# Shaping a Nanobody Against a DUF3841 Protein

The nanobody covers a surface of helices, strands and loops, rich in aromatic side chains, on a DUF3841 domain-containing protein from Bacteroidota. All structures and binding changes below are computed, and none is confirmed by measurement.

Target: MTLWTIQTIDWYNDFLKKGTIYVSREHIDEYYDFCLFGYNWLRNKMDSSVGKRPFQNCYPIWAWYQYKNSEKKKPDLRAVGFLRKGTRGVRIEIKKKESEVLLSDFMLWQIPYFHHDFIGRNKNERKNFSNKLEKIGMATSHIGKLPKDLRKEMIKSWDRVLDLDFNDRYFTKARKNKRIQATFWSLSIDEVVKVDEFTAR

Starting nanobody: QVQLVESGGGLVQAGGSLRLSCVVSGSISDLAVMGWYRQAPGKQRELVAAITGSGLTYYVDSVKGRFTISKDNAKKTVYLQMNSLKPEDTADYFCNLFYPPFRSYSVWGQGTQVTVSS

Co-folded model of the target and the binder:
């Protein structure tokens, strides 16, 4: 499986020294504290699908499987938003075993990460969940306050983040038009195919 | 370079409304998440509302139902419509642009003051 990860030149130099690299909790920006629940959900899914995390505080390494769409899989280094403008970085092309990688829908990932909402299969399922919330005067934005059964139902719906064939237009696009991200626990030097340096736009 | 300029703050009586605007200069990735934060004197900056590239929204509970975040991609502008304002909403309001966990970073505006009098 071919993936592309975008990292700073400093990260890459550290990777070269270590030969194998991991990400830990201290790499999470303080502005993401409210979304740590989604990170823990993802890490639990990785444990069961690609193997147990190597240590308690290990977080995913992120890469693109399909950056734009099925015809534009490789990140275009002319795009903005990869790194802070003026930062020297690298696009690292890597080869990974499919068994070591969890693929997810980037658009849907933002729901557990940020929004804490229910991903209904269709309009009826969305309406049914919304009606349950209205009956108890609750909102989905605060998962910790939901009754246990509704919270479990909402978290179960997030499995659709990992279902690349889910394409309800309310939430996401068809597989060929998805942005598909990849997560894995470690990166080794022997998995590197190509490195392209750039300055972030 | 990306720059964020807030406007629309001011003095308003309790129960009133204000609409904040944040204009983005420079190129924006369609992956960007834009948000409004606020900071009252002597307090830490807190998230108020956010909107994703796909248009999904998030609100803190204290403003839900009263505030609405929206964006206009053609104008590169994000808005915060603030209704039923309370004195507790008094703060400096900051626009933020950030990219989700894949090598994320953030850009801040200079802020716009909102003062709600009783």
């Amino acid at each position: 499986m071919t993936l592309w990860t975008i990292q700073t030149i400093d990260w890459y130099n550290d990777f070269l020294k270590k030969g194998t690299i991991y990400v830990s909790r201290e790499h999470i920006d303080e502005y993401y504290d409210f979304c740590l629940f989604g990170y823990n959900w993802l890490r639990n899914k990785m444990d069961s699908s690609v193997g147990k995390r190597p240590f308690q505080n290990c977080y995913p390494i992120w890469a693109w499987y399909q950056y734009k769409n099925s015809e534009k899989k490789k990140p275009d280094l002319r795009a903005v938003g990869f790194l802070r403008k003026g930062t020297r970085g690298v696009r690292i092309e890597i080869k990974k075993k499919e068994s070591e990688v969890l693929l997810s829908d980037f658009m849907l990932w933002q729901i557990p990460y940020f929004h804490h909402d229910f991903i209904g299969r269709n309009k009826n399922e969305r309406k049914n969940f919304s009606n349950k919330l209205e009956k108890i005067g609750m909102a989905t934005s605060h998962i910790g306050k939901l009754p246990k059964d509704l919270r479990k139902e909402m978290i179960k719906s997030w499995d659709r983040v990992l279902d690349l064939d889910f394409n309800d237009r309310y939430f996401t696009k068809a597989r060929k038009n998805k942005r598909i991200q990849a997560t894995f626990w470690s990166l080794s030097i022997d998995e590197v195919v190509k490195v392209d340096e750039f300055t972030a736009r | 370079q990306v720059q964020l300029v807030e406007s629309g703050g001011g003095l308003v009586q309790a129960g009133g409304s204000l609409r904040l605007s944040c204009v983005v200069s420079g190129s924006i990735s369609d992956l960007a998440v834009m948000g409004w934060y606020r900071q009252a004197p002597g307090k830490q900056r807190e998230l108020v509302a956010a909107i994703t590239g796909s248009g999904l929204t998030y609100y803190v509970d204290s403003v839900k139902g009263r505030f609405t975040i929206s964006k206009d991609n053609a104008k590169k502008t994000v808005y915060l419509q603030m209704n039923s304002l309370k004195p507790e909403d008094t703060a400096d309001y900051f626009c933020n642009l950030f990219y989700p966990p894949f090598r994320s970073y953030s850009v801040w505006g200079q802020g716009t003051q909102v003062t709600v009098s009783s």

Numbering runs sequentially along each chain, without an antibody scheme. Each mutant is built on the current lead, initially the starting nanobody, and replacements are always in the binder.

## 1. Ser106 to His

The Ser106 to His mutant is predicted to bind about as well as the current lead, which stays. This CDR3 position keeps its backbone hydrogen bond to target Arg84, and the imidazole adds a bond to target Asp29 without evident benefit.

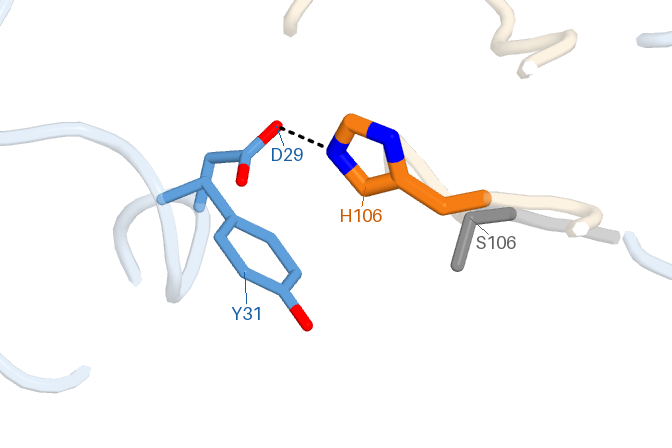
Ser106 (gray) to His (orange), with target Asp29 and Tyr31 (blue). Throughout, dashed lines are the polar contacts of just the one model drawn; only those that persist from model to model count as bonds in the text.

## 2. Ala50 to Gln, Gly53 to Arg, Tyr59 to Leu

Following these CDR2 replacements, predicted affinity decreases. Gln50 lies against target Phe114 as alanine does, while Arg53 and Leu59 find no lasting partner. Binder Tyr58 shifts from target Phe114 to His115, possibly because glutamine crowds it.

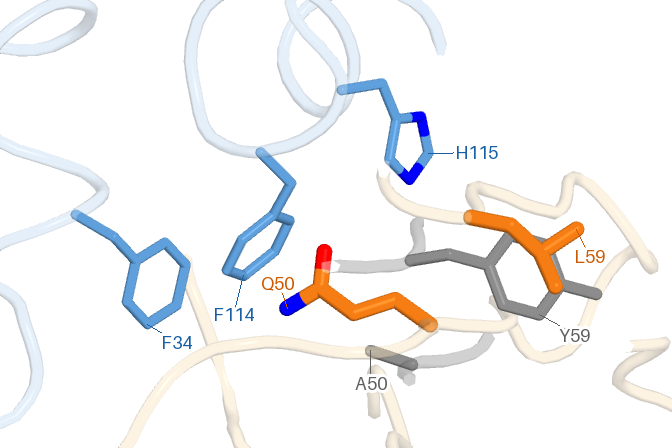
Ala50 to Gln and Tyr59 to Leu, with target Phe34, Phe114 and His115.

## 3. Ile28 to Asp, Ala50 to Asp, Thr57 to Gln

Together, these replacements greatly weaken the modelled association. No reliable binding arrangement emerges. Burying a carboxylate where Ala50 meets target Phe114 could be costly, but that replacement is not tested alone.

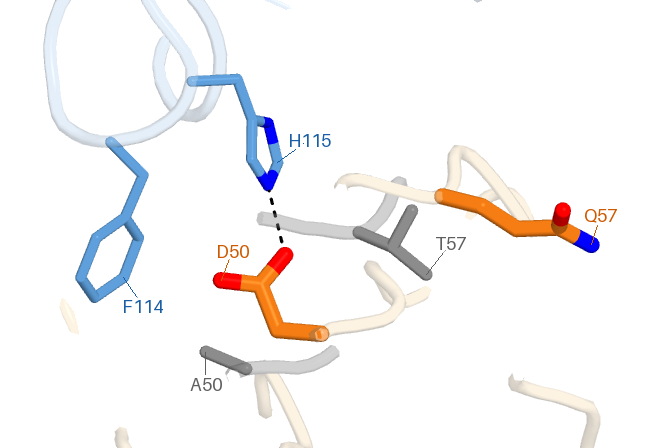
Ala50 to Asp and Thr57 to Gln, with target Phe114 and His115.

## 4. Phe98 to Ile

Carrying Phe98 to Ile, the nanobody is expected to bind worse than the current lead. The CDR3 ring spans target Tyr32 and Phe114, whereas isoleucine reaches only Phe114. A flat ring seems to fit these aromatic neighbours better than a short, branched chain.

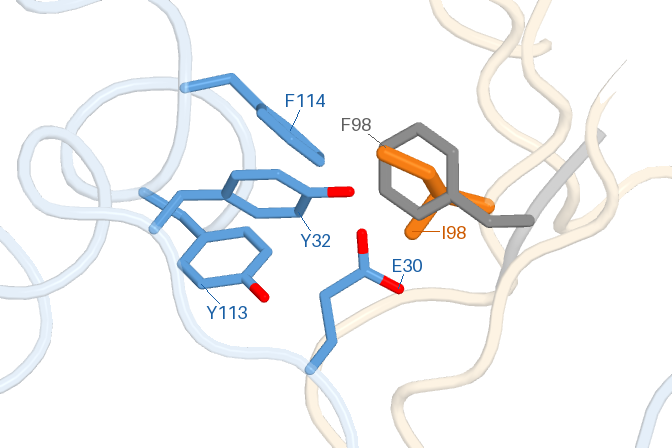
Phe98 to Ile, with target Tyr32 and Phe114.

## 5. Ile28 to Gly, Pro101 to Thr, Tyr105 to Pro

In silico, this combination should lower affinity sharply. In the lead, binder Pro101 rests on target Trp62, and binder Tyr105 on target Gly81, Leu83 and Arg84. The mutant cannot be placed with confidence; removing one proline and introducing another may distort CDR3.

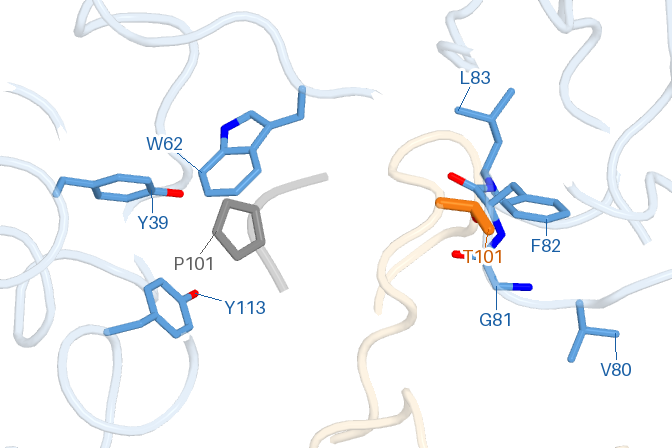
Pro101 to Thr, overlaid on the earlier design's pose, with target Tyr39, Trp62 and Tyr113.

## 6. Ile28 to Val, Thr52 to Asn, Arg103 to Asn

This mutant is predicted to bind far more avidly than the current lead and takes its place, carrying all three replacements forward. Where Arg103 has no stable partner, Asn103 in CDR3 lies against target Tyr32 and hydrogen-bonds to target Tyr39 and Tyr113.

In CDR2, Asn52 keeps threonine's contact with target Gln110, adds a hydrogen bond to it and reaches target Phe114. Val28, like isoleucine, only grazes target Val80. The amides, which both donate and accept hydrogen bonds, plausibly explain the gain, though no replacement is isolated.

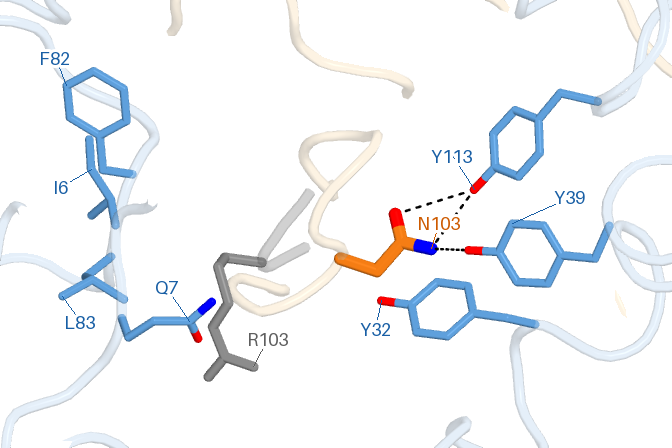
Arg103 to Asn, with target Tyr32, Tyr39 and Tyr113.

## 7. Asn103 to Tyr

Following Asn103 to Tyr, computed affinity falls below that of the new lead. Tyrosine reaches target Val23 and Ile28 and hydrogen-bonds to target Trp62 and the Pro60 backbone. These gains apparently cannot repay the lost bonds to target Tyr39 and Tyr113.

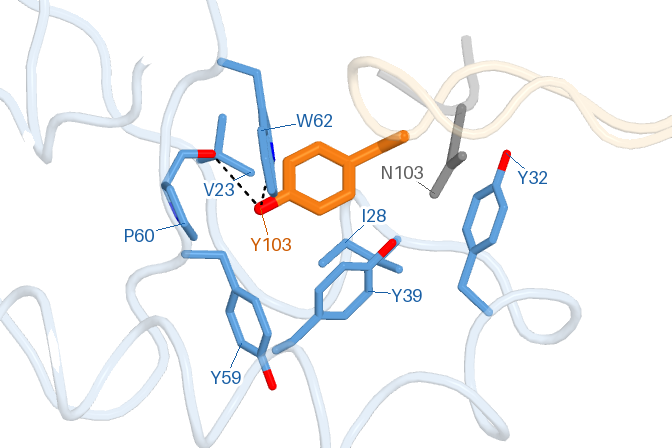
Asn103 to Tyr, with target Tyr39, Pro60 and Trp62.

## 8. Ser29 to Asp, Asn52 to Gly, Leu56 to Thr

Relative to the current lead, these replacements greatly weaken the predicted association. Binder Asp29 gains a hydrogen bond to target Tyr67 and a salt bridge to target Arg179. However, Gly52 loses the hold on target Gln110 and Phe114, and Thr56 gives up leucine's packing against target Ile111 and His115. The CDR2 losses probably dominate.

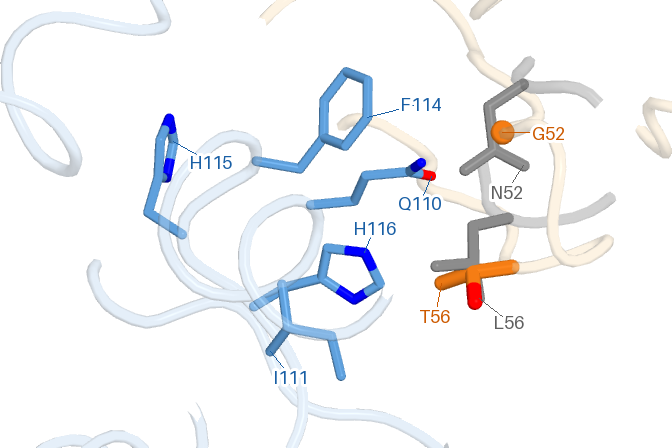
Leu56 to Thr and Asn52 to Gly, with target Gln110, Ile111, Phe114 and His115.

## 9. Phe102 to Trp

With Phe102 to Trp, the nanobody is expected to bind worse. Both rings contact target Trp62, Ala63 and Trp64, but the indole loses target Thr5. Binder Pro100 and Tyr105 also shed contacts, suggesting that the extra bulk displaces CDR3.

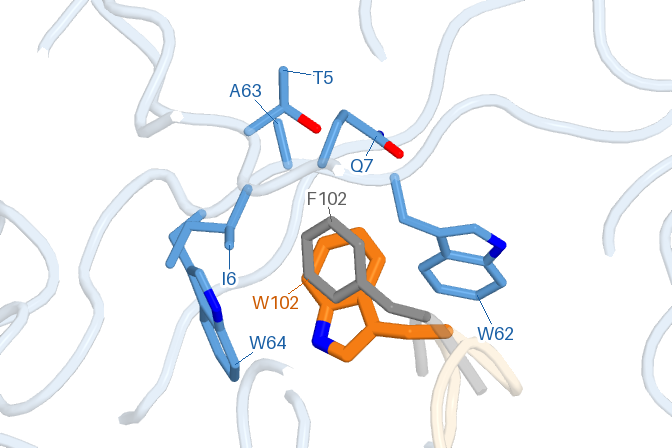
Phe102 to Trp, with target Thr5, Trp62, Ala63 and Trp64.

## 10. Leu31 to Asp, Thr57 to Glu, Asn103 to Ser

By computation, these replacements should lower affinity substantially. In CDR1, Asp31 trades leucine's packing against target Tyr67, Phe106 and Arg179 for a salt bridge to that arginine, which binder Asp30 loses. Glu57 preserves a backbone bond to target His115, while Ser103 seems too short to engage the target tyrosines.

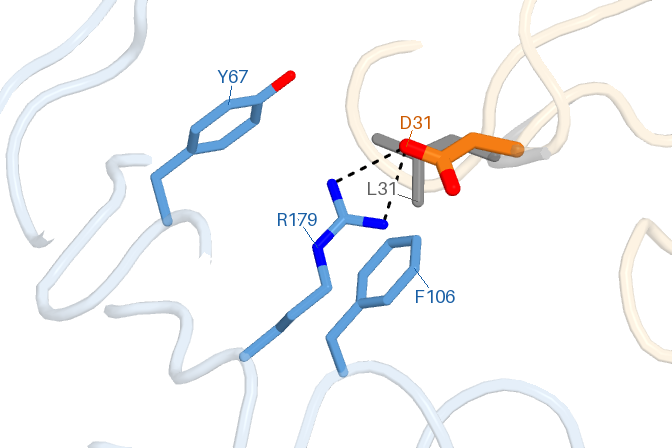
Leu31 to Asp, with target Tyr67, Phe106 and Arg179.

## 11. Leu31 to Trp, Thr57 to Ser, Asn103 to Leu

This mutant is predicted to bind far less avidly than the current lead. Trp31 adds contacts with target Gly81 and Phe82, and Ser57 retains the backbone bond. Leu103 resembles asparagine in size but cannot hydrogen-bond to target Tyr39 and Tyr113, a likely contributor to the loss.

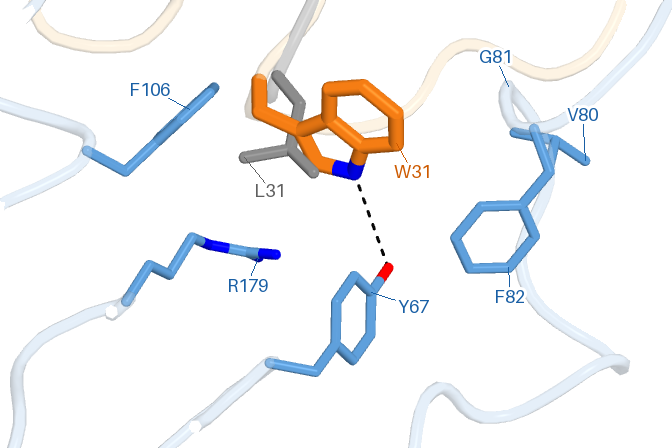
Leu31 to Trp, with target Tyr67, Gly81, Phe82 and Phe106.

## 12. Ser29 to Thr, Pro101 to Val, Phe102 to Leu

After these replacements, modelled affinity drops steeply. The lead's Pro101 nestles among target Trp62, Trp64, Phe106 and Gln181, of which valine keeps only Phe106. Leu102 retains only target Trp62, and position 29 stays peripheral. CDR3 appears to fill this aromatic region poorly without its rings.

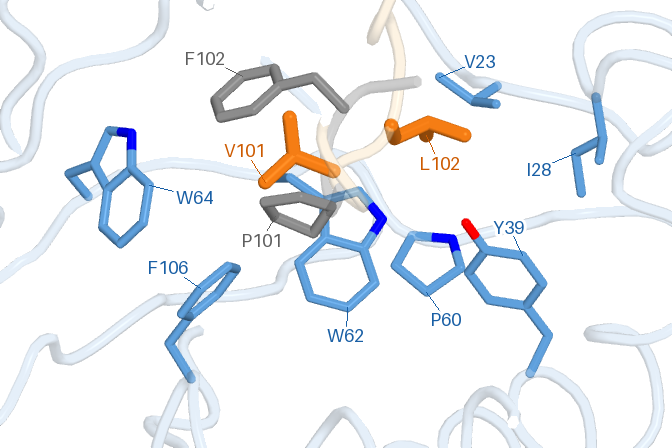
Phe102 to Leu and Pro101 to Val, with target Trp62, Trp64 and Phe106.

## 13. Leu31 to Met

Leu31 to Met strengthens the predicted association, and this mutant becomes the current lead. Methionine keeps leucine's contacts with target Tyr67, Phe106 and Arg179 and adds target Trp64. Its longer, flexible chain and polarizable sulfur probably suit the surrounding rings.

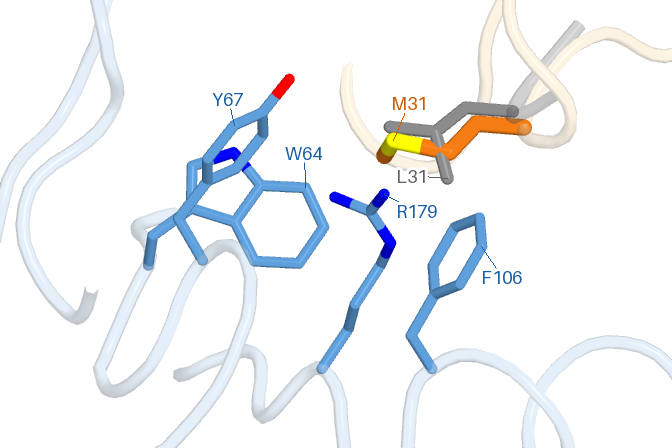
Leu31 to Met, with target Trp64, Tyr67, Phe106 and Arg179.

## 14. Tyr99 to Thr

Carrying Tyr99 to Thr, the nanobody is expected to bind much worse than the current lead. Tyrosine lies against target Gly81, which threonine scarcely reaches. Binder Pro101 also loses target Trp64 and Gln181, so the tyrosine may help position CDR3.

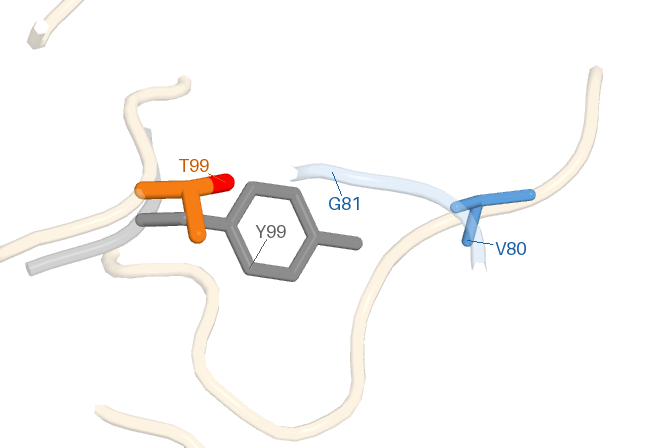
Tyr99 to Thr, with target Val80 and Gly81.

## 15. Ser54 to Ile

In silico, Ser54 to Ile should lower affinity greatly. This CDR2 serine has no persistent partner, and isoleucine gains target Met107, so local contacts do not explain the result. The cost may be indirect, since binder Pro101 loses target Trp64 and Phe106.

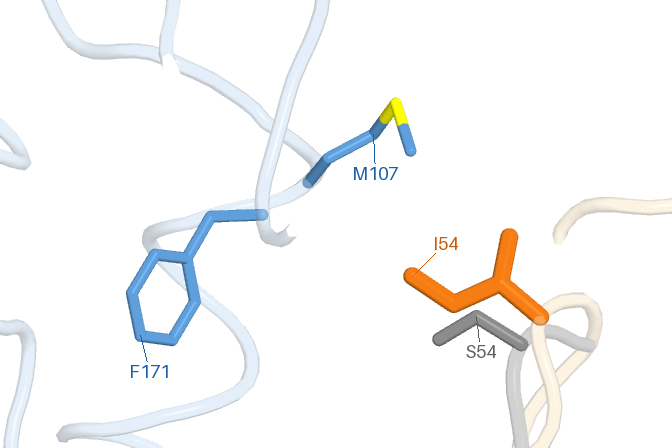
Ser54 to Ile, with target Met107 and Phe171.

## 16. Tyr99 to Thr, Pro100 to Leu, Ser106 to Asn

This mutant is predicted to bind less avidly than the current lead. Thr99 hydrogen-bonds to the backbone of target Gly81, Leu100 adds target Gln110 to proline's contacts, and Asn106 bonds to target Tyr32 and Arg84, which serine only brushes. Binder Pro101 again loses target Gln181. The setback is milder than with Thr99 alone, suggesting partial compensation.

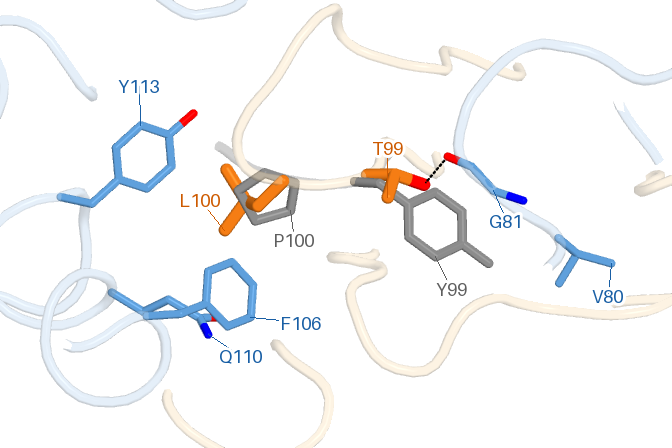
Pro100 to Leu and Tyr99 to Thr, with target Gly81, Phe106, Gln110 and Tyr113.

## What the target wants from a binder

The best design overall is mutant 13, combining Ile28 to Val, Leu31 to Met, Thr52 to Asn and Arg103 to Asn. It is predicted to bind far better than the starting nanobody, with a confidently modelled interface.

Final nanobody: QVQLVESGGGLVQAGGSLRLSCVVSGSVSDMAVMGWYRQAPGKQRELVAAINGSGLTYYVDSVKGRFTISKDNAKKTVYLQMNSLKPEDTADYFCNLFYPPFNSYSVWGQGTQVTVSS

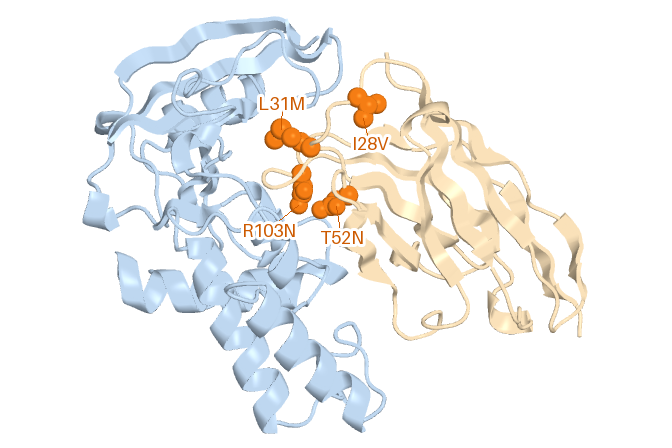
The final complex, with the target pale blue, the binder pale orange and side chains that differ from the start as orange spheres.

The predictions favor a ring-rich CDR3: Phe98 against target Tyr32, Tyr99 against target Gly81, and Pro101 and Phe102 against target Trp62 and Trp64. In CDR1, they favor flexible, nonpolar methionine at position 31. They also favor compact amides at binder positions 52 and 103, the first bonding to target Gln110 and the second to target Tyr39 and Tyr113.

They disfavor trading the rings at binder positions 98 and 99 for small branched chains, and adding bulk at 54, 102 or 103. On the less direct evidence of combined replacements, they also disfavor aspartate at 31 or 50 and trimming 52 and 56. Throughout, a new contact tends not to improve predicted binding when it comes at the expense of these core interactions.